# Fitting a nanobody to a plant glutathione S-transferase

The site on this seed-plant glutathione S-transferase mixes positively charged lysines and arginines with oily leucines and aromatic rings, spread over helices and loops. How should a nanobody divide its charged, polar and nonpolar side chains across such a surface?

Target sequence: MADKVVLLSSWASVFGLRVQIALAEKGVDYEFREEDLFDKSPLLLESNPVHKKVPVLIHNGKPICESSIIIQYIDEVWTKGPSLLPKDPLQRANARFWADFINQTIYPCSSRIWRNKGDVQSAAKKELIGILKQLEGELGERPFFGGETLGYVDIVLVPFSRWFYTYETFGGFSIEKECPKLMAWVRRCNEKESVSKVLPDPHKVYERNCGLKKRLGLE

Starting nanobody: QVQLQESGGGLVQAGGSLRLSCAASGRTLDIFAVGWFRQAPGKEREFVAAIIWDSDYSKYVDSVKGRFTISRDNSKNTVYLEMNSLKPEDTAVYYCGAEWGVYFGLQDANDYDYWGQGTQVTVSS

Predicted starting complex, target first:
């Protein structure tokens, strides 16, 4: 009778956090199962045998993989409350375009900021600032990328905001100074309980990243 | 956007040595780590060794420790696998892979985003 929802993820995974926000927006109760990045569980390997990666949403024993696909599945299955994607095909295509832009640009670039030093780090910082300014321009005067309410693009992007402290600290810059409208948008997203209850403490993310740097010889 | 090219495979007698190379091109700044994996017929791709692109951190599967050495030459965007004291059970197609470091799973083939074509290593008795 009642739906069984299990999320296989990692607490600081930006991709897993997208799914948690979507579930929270829909008021869906779920069991969170933490995966060890260095020792993946048999359940994860069975549930995503093709990629063997998190996040995986297990709904009534059936696994759904890939964060962007999972969010769309959640939006289609739980229809009470606001839709995350617009119904209009052109607006849907535009939302998917910007989500794809975020996926292709932010993670590789931002990873070099905290994992590298010197010229590689400086170039990655400049690239990230450019990407964030493009996103700030797309936001325009809207309170959210979804317009008046939190939508698909907001959910795809906002998990990265809890890594901003890491990027700023290692890269020696201020996202507030460079992209003040985007930072105002971050604060608006965090006023929503579905975001603020889900997203981790940015200082804990920073501490985790420092530990990883030390363990992997990246300092 | 990253392309990987393996070379250096071949036929060698047991106890012999080979040096494999993995040359990277394209957006090499995206690379976090490079790993060597091997696949014998009818088996899954097995981890051999990995090295972080900008660090001396390396990792080996137990069966090759002391016999294989992974190294890098940043000036050539190349990672090497020096294989000594080769055994018939080392016979496989050897693949190099590169990853962005999303999951930091150096030993897990599924965490690797780019792959080379493979190079055959055959160790005869």
């Amino acid at each position: 009778m009642a739906d069984k929802v299990v999320l296989l993820s990692s607490w600081a995974s930006v991709f897993g956090l997208r799914v948690q926000i979507a579930l929270a927006e829909k008021g869906v109760d779920y069991e969170f199962r933490e995966e060890d990045l260095f020792d993946k569980s048999p359940l994860l390997l069975e549930s995503n045998p093709v990629h063997k990666k998190v996040p995986v949403l297990i709904h009534n024993g059936k696994p759904i993989c890939e964060s962007s696909i999972i969010i769309q599945y959640i939006d289609e299955v739980w229809t009470k409350g606001p839709s995350l994607l617009p119904k209009d095909p052109l607006q849907r295509a535009n939302a998917r375009f910007w989500a794809d832009f975020i996926n292709q640009t932010i993670y590789p670039c931002s990873s070099r900021i905290w994992r590298n030093k010197g010229d590689v780090q400086s170039a990655a910082k400049k690239e990230l600032i450019g990407i964030l300014k493009q996103l700030e321009g797309e936001l325009g005067e809207r309170p959210f990328f979804g317009g008046e309410t939190l939508g698909y693009v907001d959910i795809v992007l906002v998990p990265f905001s809890r890594w901003f402290y890491t990027y700023e600290t290692f890269g020696g810059f201020s996202i507030e100074k460079e992209c003040p409208k985007l930072m105002a948008w971050v604060r608006r997203c965090n006023e929503k309980e579905s975001v603020s209850k889900v997203l981790p403490d940015p200082h804990k993310v920073y501490e985790r990243n420092c530990g990883l740097k030390k363990r992997l010889g990246l300092e | 956007q990253v392309q990987l090219q393996e070379s250096g495979g071949g036929l060698v007698q047991a106890g012999g040595s080979l040096r494999l190379s993995c040359a990277a091109s394209g957006r090499t700044l995206d690379i976090f780590a490079v790993g060597w994996f091997r696949q014998a017929p009818g088996k899954e791709r097995e981890f051999v060794a990995a090295i972080i692109w900008d660090s001396d951190y390396s990792k080996y599967v137990d069966s090759v420790k002391g016999r294989f050495t992974i190294s890098r030459d940043n000036s050539k965007n190349t990672v090497y696998l020096e294989m000594n004291s080769l055994k018939p059970e080392d016979t496989a197609v050897y693949y190099c892979g590169a990853e962005w470091g999303v999951y930091f799973g150096l030993q897990d083939a599924n965490d690797y985003d780019y792959w080379g074509q493979g190079t055959q290593v055959t160790v005869s008795s």

Residues are numbered sequentially along each chain, without an antibody numbering scheme. All structures and outcomes here are computed, and none has been confirmed by experiment. Each mutant is built on the current lead, the best design so far, and compared with it.

## 1. G101E

Does G101E help or hurt binding?

It is predicted to hurt, so the starting design remains the current lead. In the binder's CDR3, G101 makes a backbone hydrogen bond to target R115. Glutamate adds bulk and reduces flexibility, which this version of the loop may not tolerate, but the mutant's placement is too uncertain to tell.

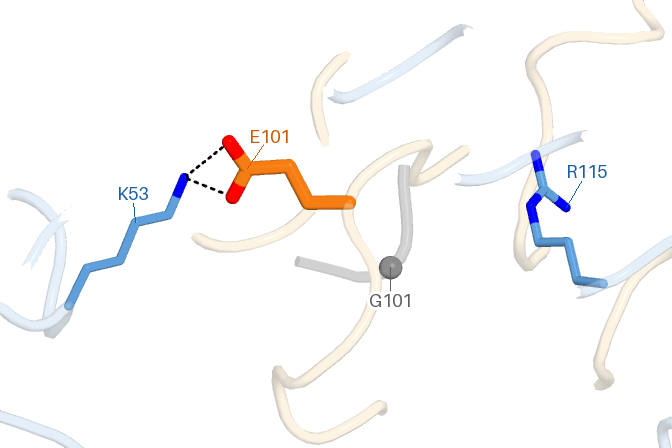
G101E beside target K53 and R115, with the old side chain gray, the new one orange and target residues blue. Dashes in these pictures mark polar contacts in a single prediction; only those that persist from model to model count as bonds in the text.

## 2. L29E

Should we worry that L29E might wreck binding?

No, it is predicted to enhance it, and the mutant becomes the current lead. L29 in CDR1 rests against target V120. Glutamate keeps that contact and also reaches target R112. No salt bridge appears, though a negative charge plausibly suits the arginine's surroundings.

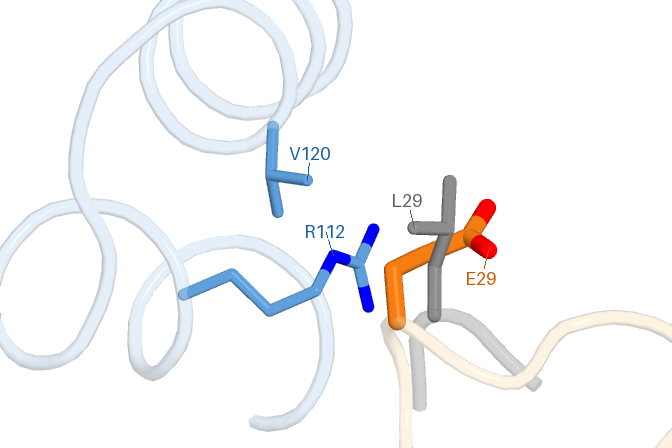
L29E with target R112 and V120.

## 3. E29M + S55D + N110G + D111E

Does this mutant hold the target more firmly than the current lead does?

No, far less firmly in the prediction, and it is dropped. In the current lead, binder E29 meets target R112 and V120, S55 hydrogen-bonds to the backbone of target L216, N110 lies along target V50 to K53, and D111 forms a salt bridge with target K40. The edits disturb all three binding loops and leave no reliable arrangement, so none can be singled out.

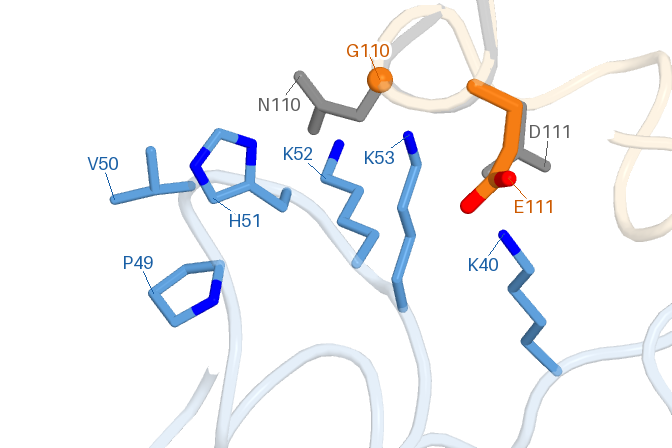
N110G and D111E laid onto the earlier pose, with target K40 and P49 to K53.

## 4. S55V + G105N + D108T + D111S

Is this combination bad news for binding?

Yes, the predicted decline is large, and the current lead stays. Binder D108 and D111 both pair with target K40, and their replacements are uncharged. Valine lacks the hydroxyl of binder S55, while asparagine enlarges G105, which grazes target L37. Lost charge pairing is a plausible cause, but the mutant cannot be placed dependably.

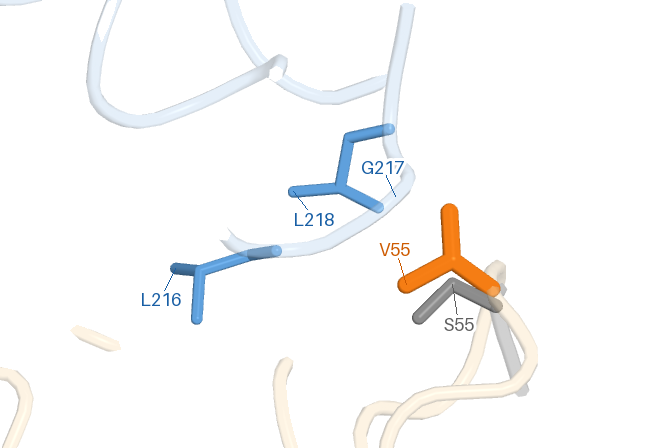
S55V laid onto the earlier pose, with target L216, G217 and L218.

## 5. F32N

If we introduce F32N, should we expect the binder to improve?

No, expect a steep decline, so F32 stays. This CDR1 ring lies against target R115 and L216. The mutant's position is unresolved, but a small polar amide probably cannot replace a broad face that suits both arginine and leucine.

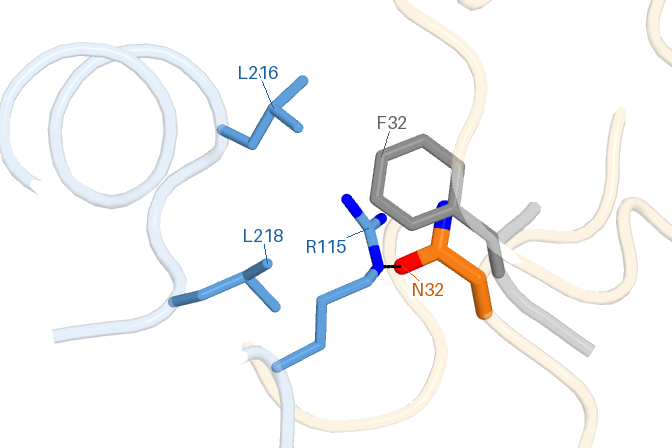
F32N with target R115, L216 and L218.

## 6. D30T + I52V + G101E + L106F

How do these edits change binding?

They boost predicted binding greatly, and all four pass into the current lead. Binder position 30 trades its salt bridge with target R112 for a backbone hydrogen bond to target R115, which binder I31 also gains. In CDR2, position 52 shifts from target L216 to L218. Binder E101 forms a salt bridge with target K53, and F106 brushes target F38 and L216, where leucine had no steady contact.

G101E hurts the prediction alone in mutant 1, so its effect seems to depend on the surrounding sequence. No single edit can take the credit.

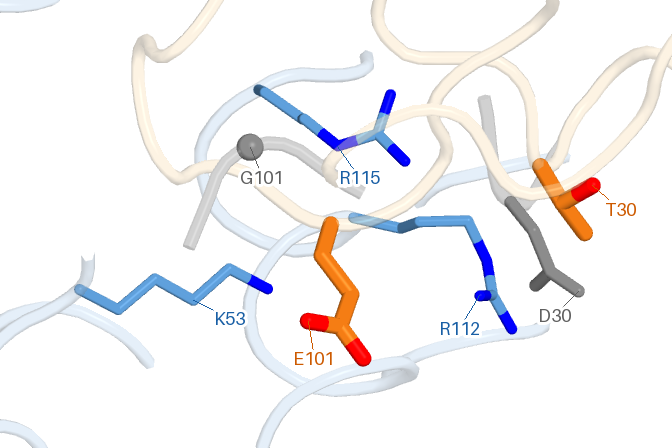
D30T and G101E with target K53, R112 and R115.

## 7. T30D + Y103H

Does this pair help or hurt binding?

It hurts in the model, and neither edit is kept. Binder D30 retains the backbone bond to target R115 without recovering its old salt bridge, and the smaller H103 ring still touches target K53. Elsewhere, binder D111 loses its salt bridge with target K40, while binder K59 and E101 gain contacts. The local contacts do not explain the decline.

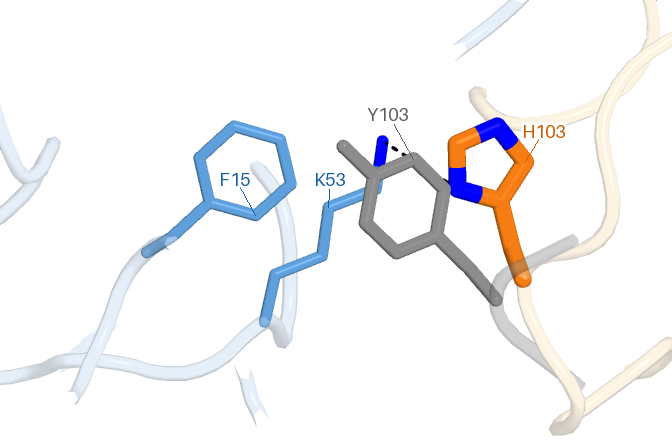
Y103H with target F15 and K53.

## 8. F32L

Is there reason to fear that F32L might wreck binding?

Yes, binding is predicted to worsen sharply, and the current lead stands. Leucine still touches target R115 but loses target L216, and binder D54 loses its hydrogen bond to target N116. Together with F32N, this suggests that the position needs the ring's reach and shape as well as its nonpolar character.

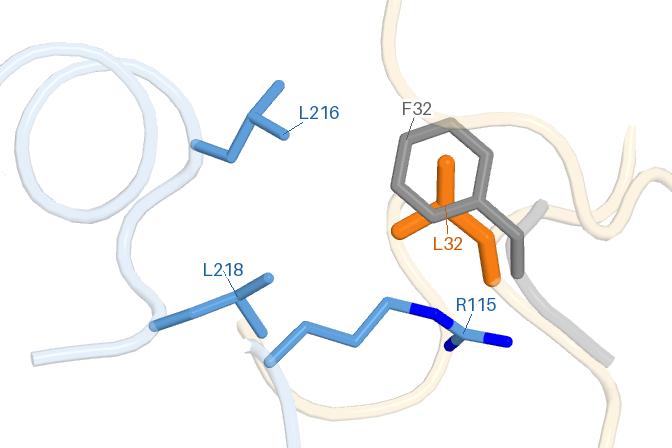
F32L with target R115, L216 and L218.

## 9. Y57D + W100F + G105W + D108E

Is the target bound more firmly after these edits?

No, the computed binding is far weaker, and the mutant is set aside. Binder Y57 normally covers target R215 and L216, and W100 sits against target P108. Both side chains shrink. Meanwhile binder G105, near target K40, becomes very bulky, and D108, paired with target K40 and K52, lengthens. Gaps or crowding could be responsible, but no trustworthy complex emerges.

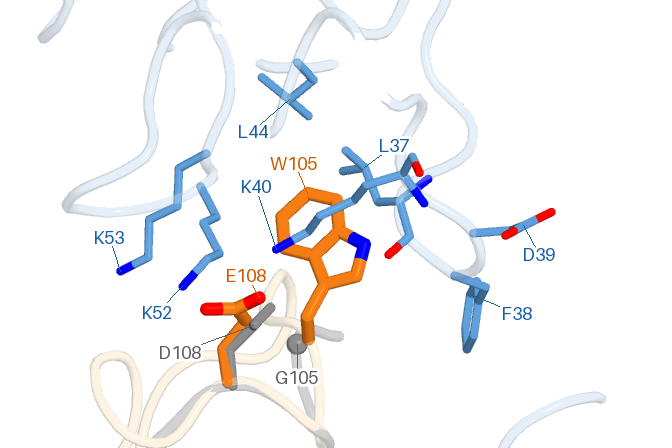
G105W and D108E laid onto the earlier pose, with target L37 to K40, L44, K52 and K53.

## 10. F32Y + S55D + Y57N + V102Q

Do these edits spell trouble for binding?

Yes, serious trouble in the prediction, and none is carried forward. Binder F32, S55 and Y57 all meet target L216, while V102 rests on target W114. Adding polar groups against these largely nonpolar partners may be costly. With the mutant's placement uncertain and several edits at once, the effect of tyrosine at 32 remains unknown.

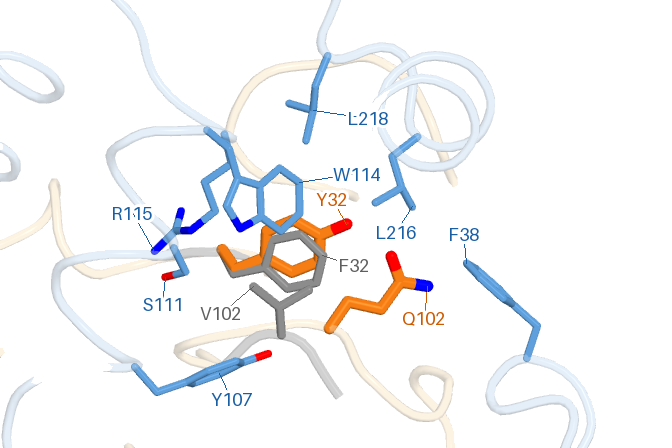
V102Q and F32Y laid onto the earlier pose, with target residues including Y107, W114, R115 and L216.

## 11. I31L + Y57S + F106Y + D111E

Should we expect this mutant to be an improvement?

No, a large decline is expected, and the current lead holds. Three edits are chemically modest: at binder I31, whose backbone bonds to target R115; F106, beside target F38; and D111, paired with target K40. Y57S removes a whole ring from target R215 and L216, making it a suspect, though the geometry is too doubtful to confirm this.

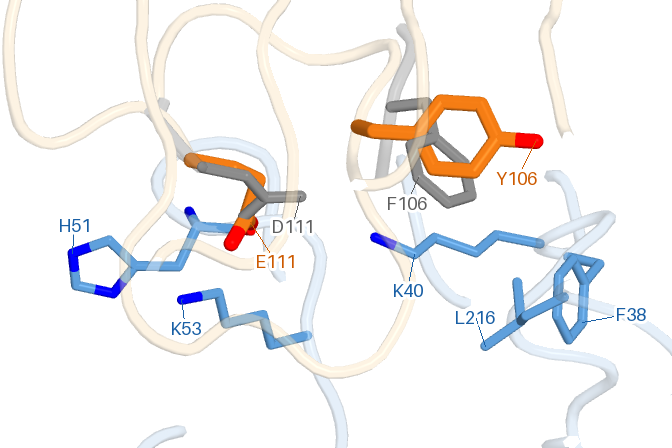
D111E and F106Y laid onto the earlier pose, with target F38, K40, H51, K53 and L216.

## 12. D54F

What does D54F do to binding?

It erodes predicted binding, so D54 stays. This CDR2 aspartate hydrogen-bonds to target N116, whereas phenylalanine can only lean against it. Binder I31 also loses its backbone bond to target R115. The target's amide appears to prefer a polar partner.

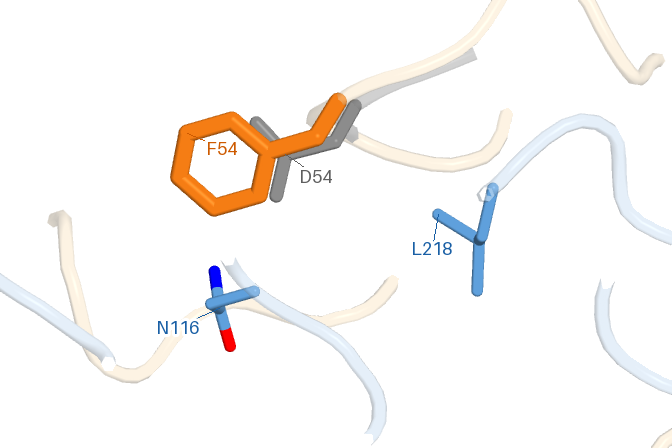
D54F with target N116 and L218.

## 13. I31L + V52I + Y57V + D108S

Do these edits help or hurt binding?

They are predicted to hurt badly and are discarded. Binder positions 31 and 52 keep their contacts with target R115 and L218, respectively. However, binder V57 only skims target L216 to L218, losing R215, and S108 gives up the salt bridges with target K40 and K52. The nanobody shifts, rearranging its CDR1 contacts. Weakened anchors on both sides of the site may explain the result.

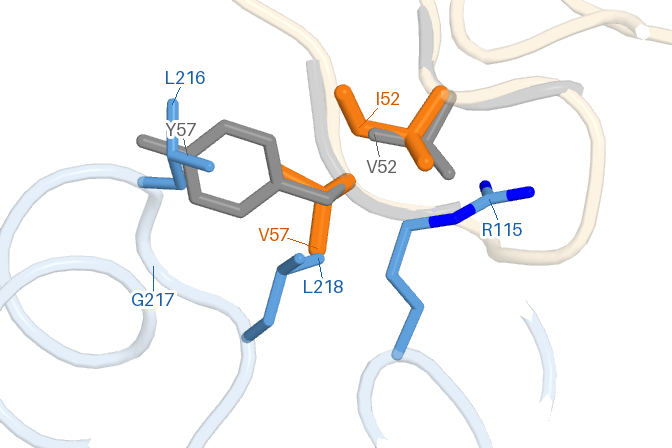
Y57V and V52I with target R115 and L216 to L218, the old binder laid onto the new pose.

## 14. F104G + D108N

Should we worry that this pair might wreck binding?

No, it should enhance binding according to the model, and both edits join the current lead. Binder F104 gives up its contacts with target L37, F38, L212 and L216, while glycine makes a backbone hydrogen bond to target K40. Binder N108 loses the lysine salt bridges but stays against target K52 and hydrogen-bonds to the backbone of target H51.

Binder Y103 moves from target K53 to F38, and W100 and E101 gain contact with target Y107. Glycine may let CDR3 settle differently, with Y103 taking over the lost ring's role, though neither edit is tested alone.

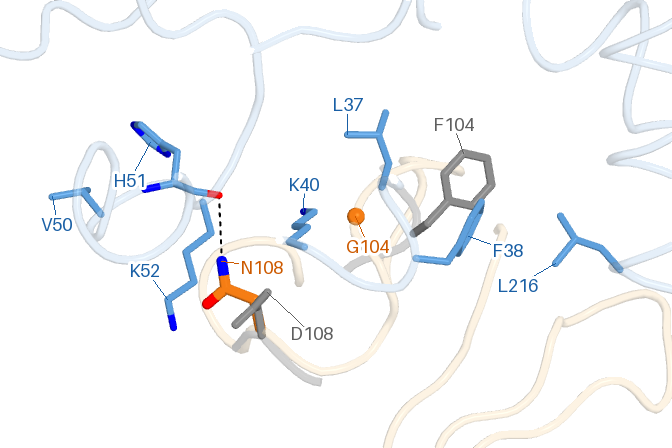
F104G and D108N with target L37, F38, K40, V50 to K52 and L216.

## What this target wants

The best design is mutant 14, which carries L29E + D30T + I52V + G101E + F104G + L106F + D108N. Its predicted binding is far better than the start's, and its modelled interface is moderately confident.

Final nanobody: QVQLQESGGGLVQAGGSLRLSCAASGRTETIFAVGWFRQAPGKEREFVAAIVWDSDYSKYVDSVKGRFTISRDNSKNTVYLEMNSLKPEDTAVYYCGAEWEVYGGFQNANDYDYWGQGTQVTVSS

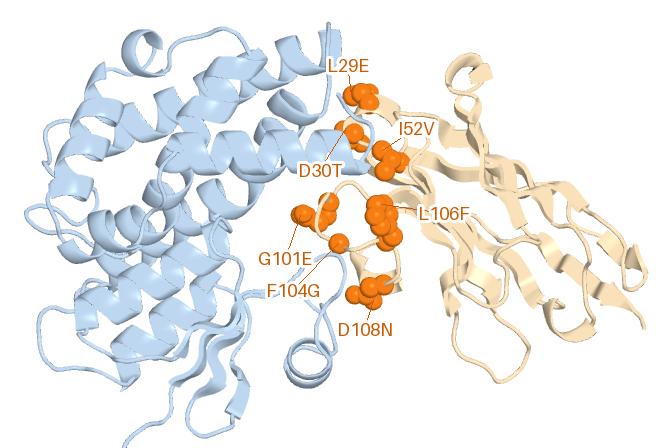
The final complex, with the target pale blue, the binder pale orange and side chains that differ from the start as orange spheres.

The predictions most clearly favor three binder residues, each supported by single edits: phenylalanine at 32 against target R115 and L216, aspartate at 54 for target N116, and glutamate at 29 near target R112 and V120. They also favor keeping binder Y57 over target R215 and L216, although its replacements all come with other edits.

In CDR3, the favored arrangement sets binder W100, V102, Y103 and F106 against the target's Y107, P108, W114, L37, F38 and L212. Polar contacts complete it: binder E101 bonds to target Y107, G104 to target K40, N108 and N110 to the target backbone at H51 and V50, and D111 pairs with target K53. These preferences seem to depend on the loop as a whole.

The predictions argue against shrinking the rings at binder 32 and 57, making 54 nonpolar, or assuming that an added acid always helps on this positively charged surface.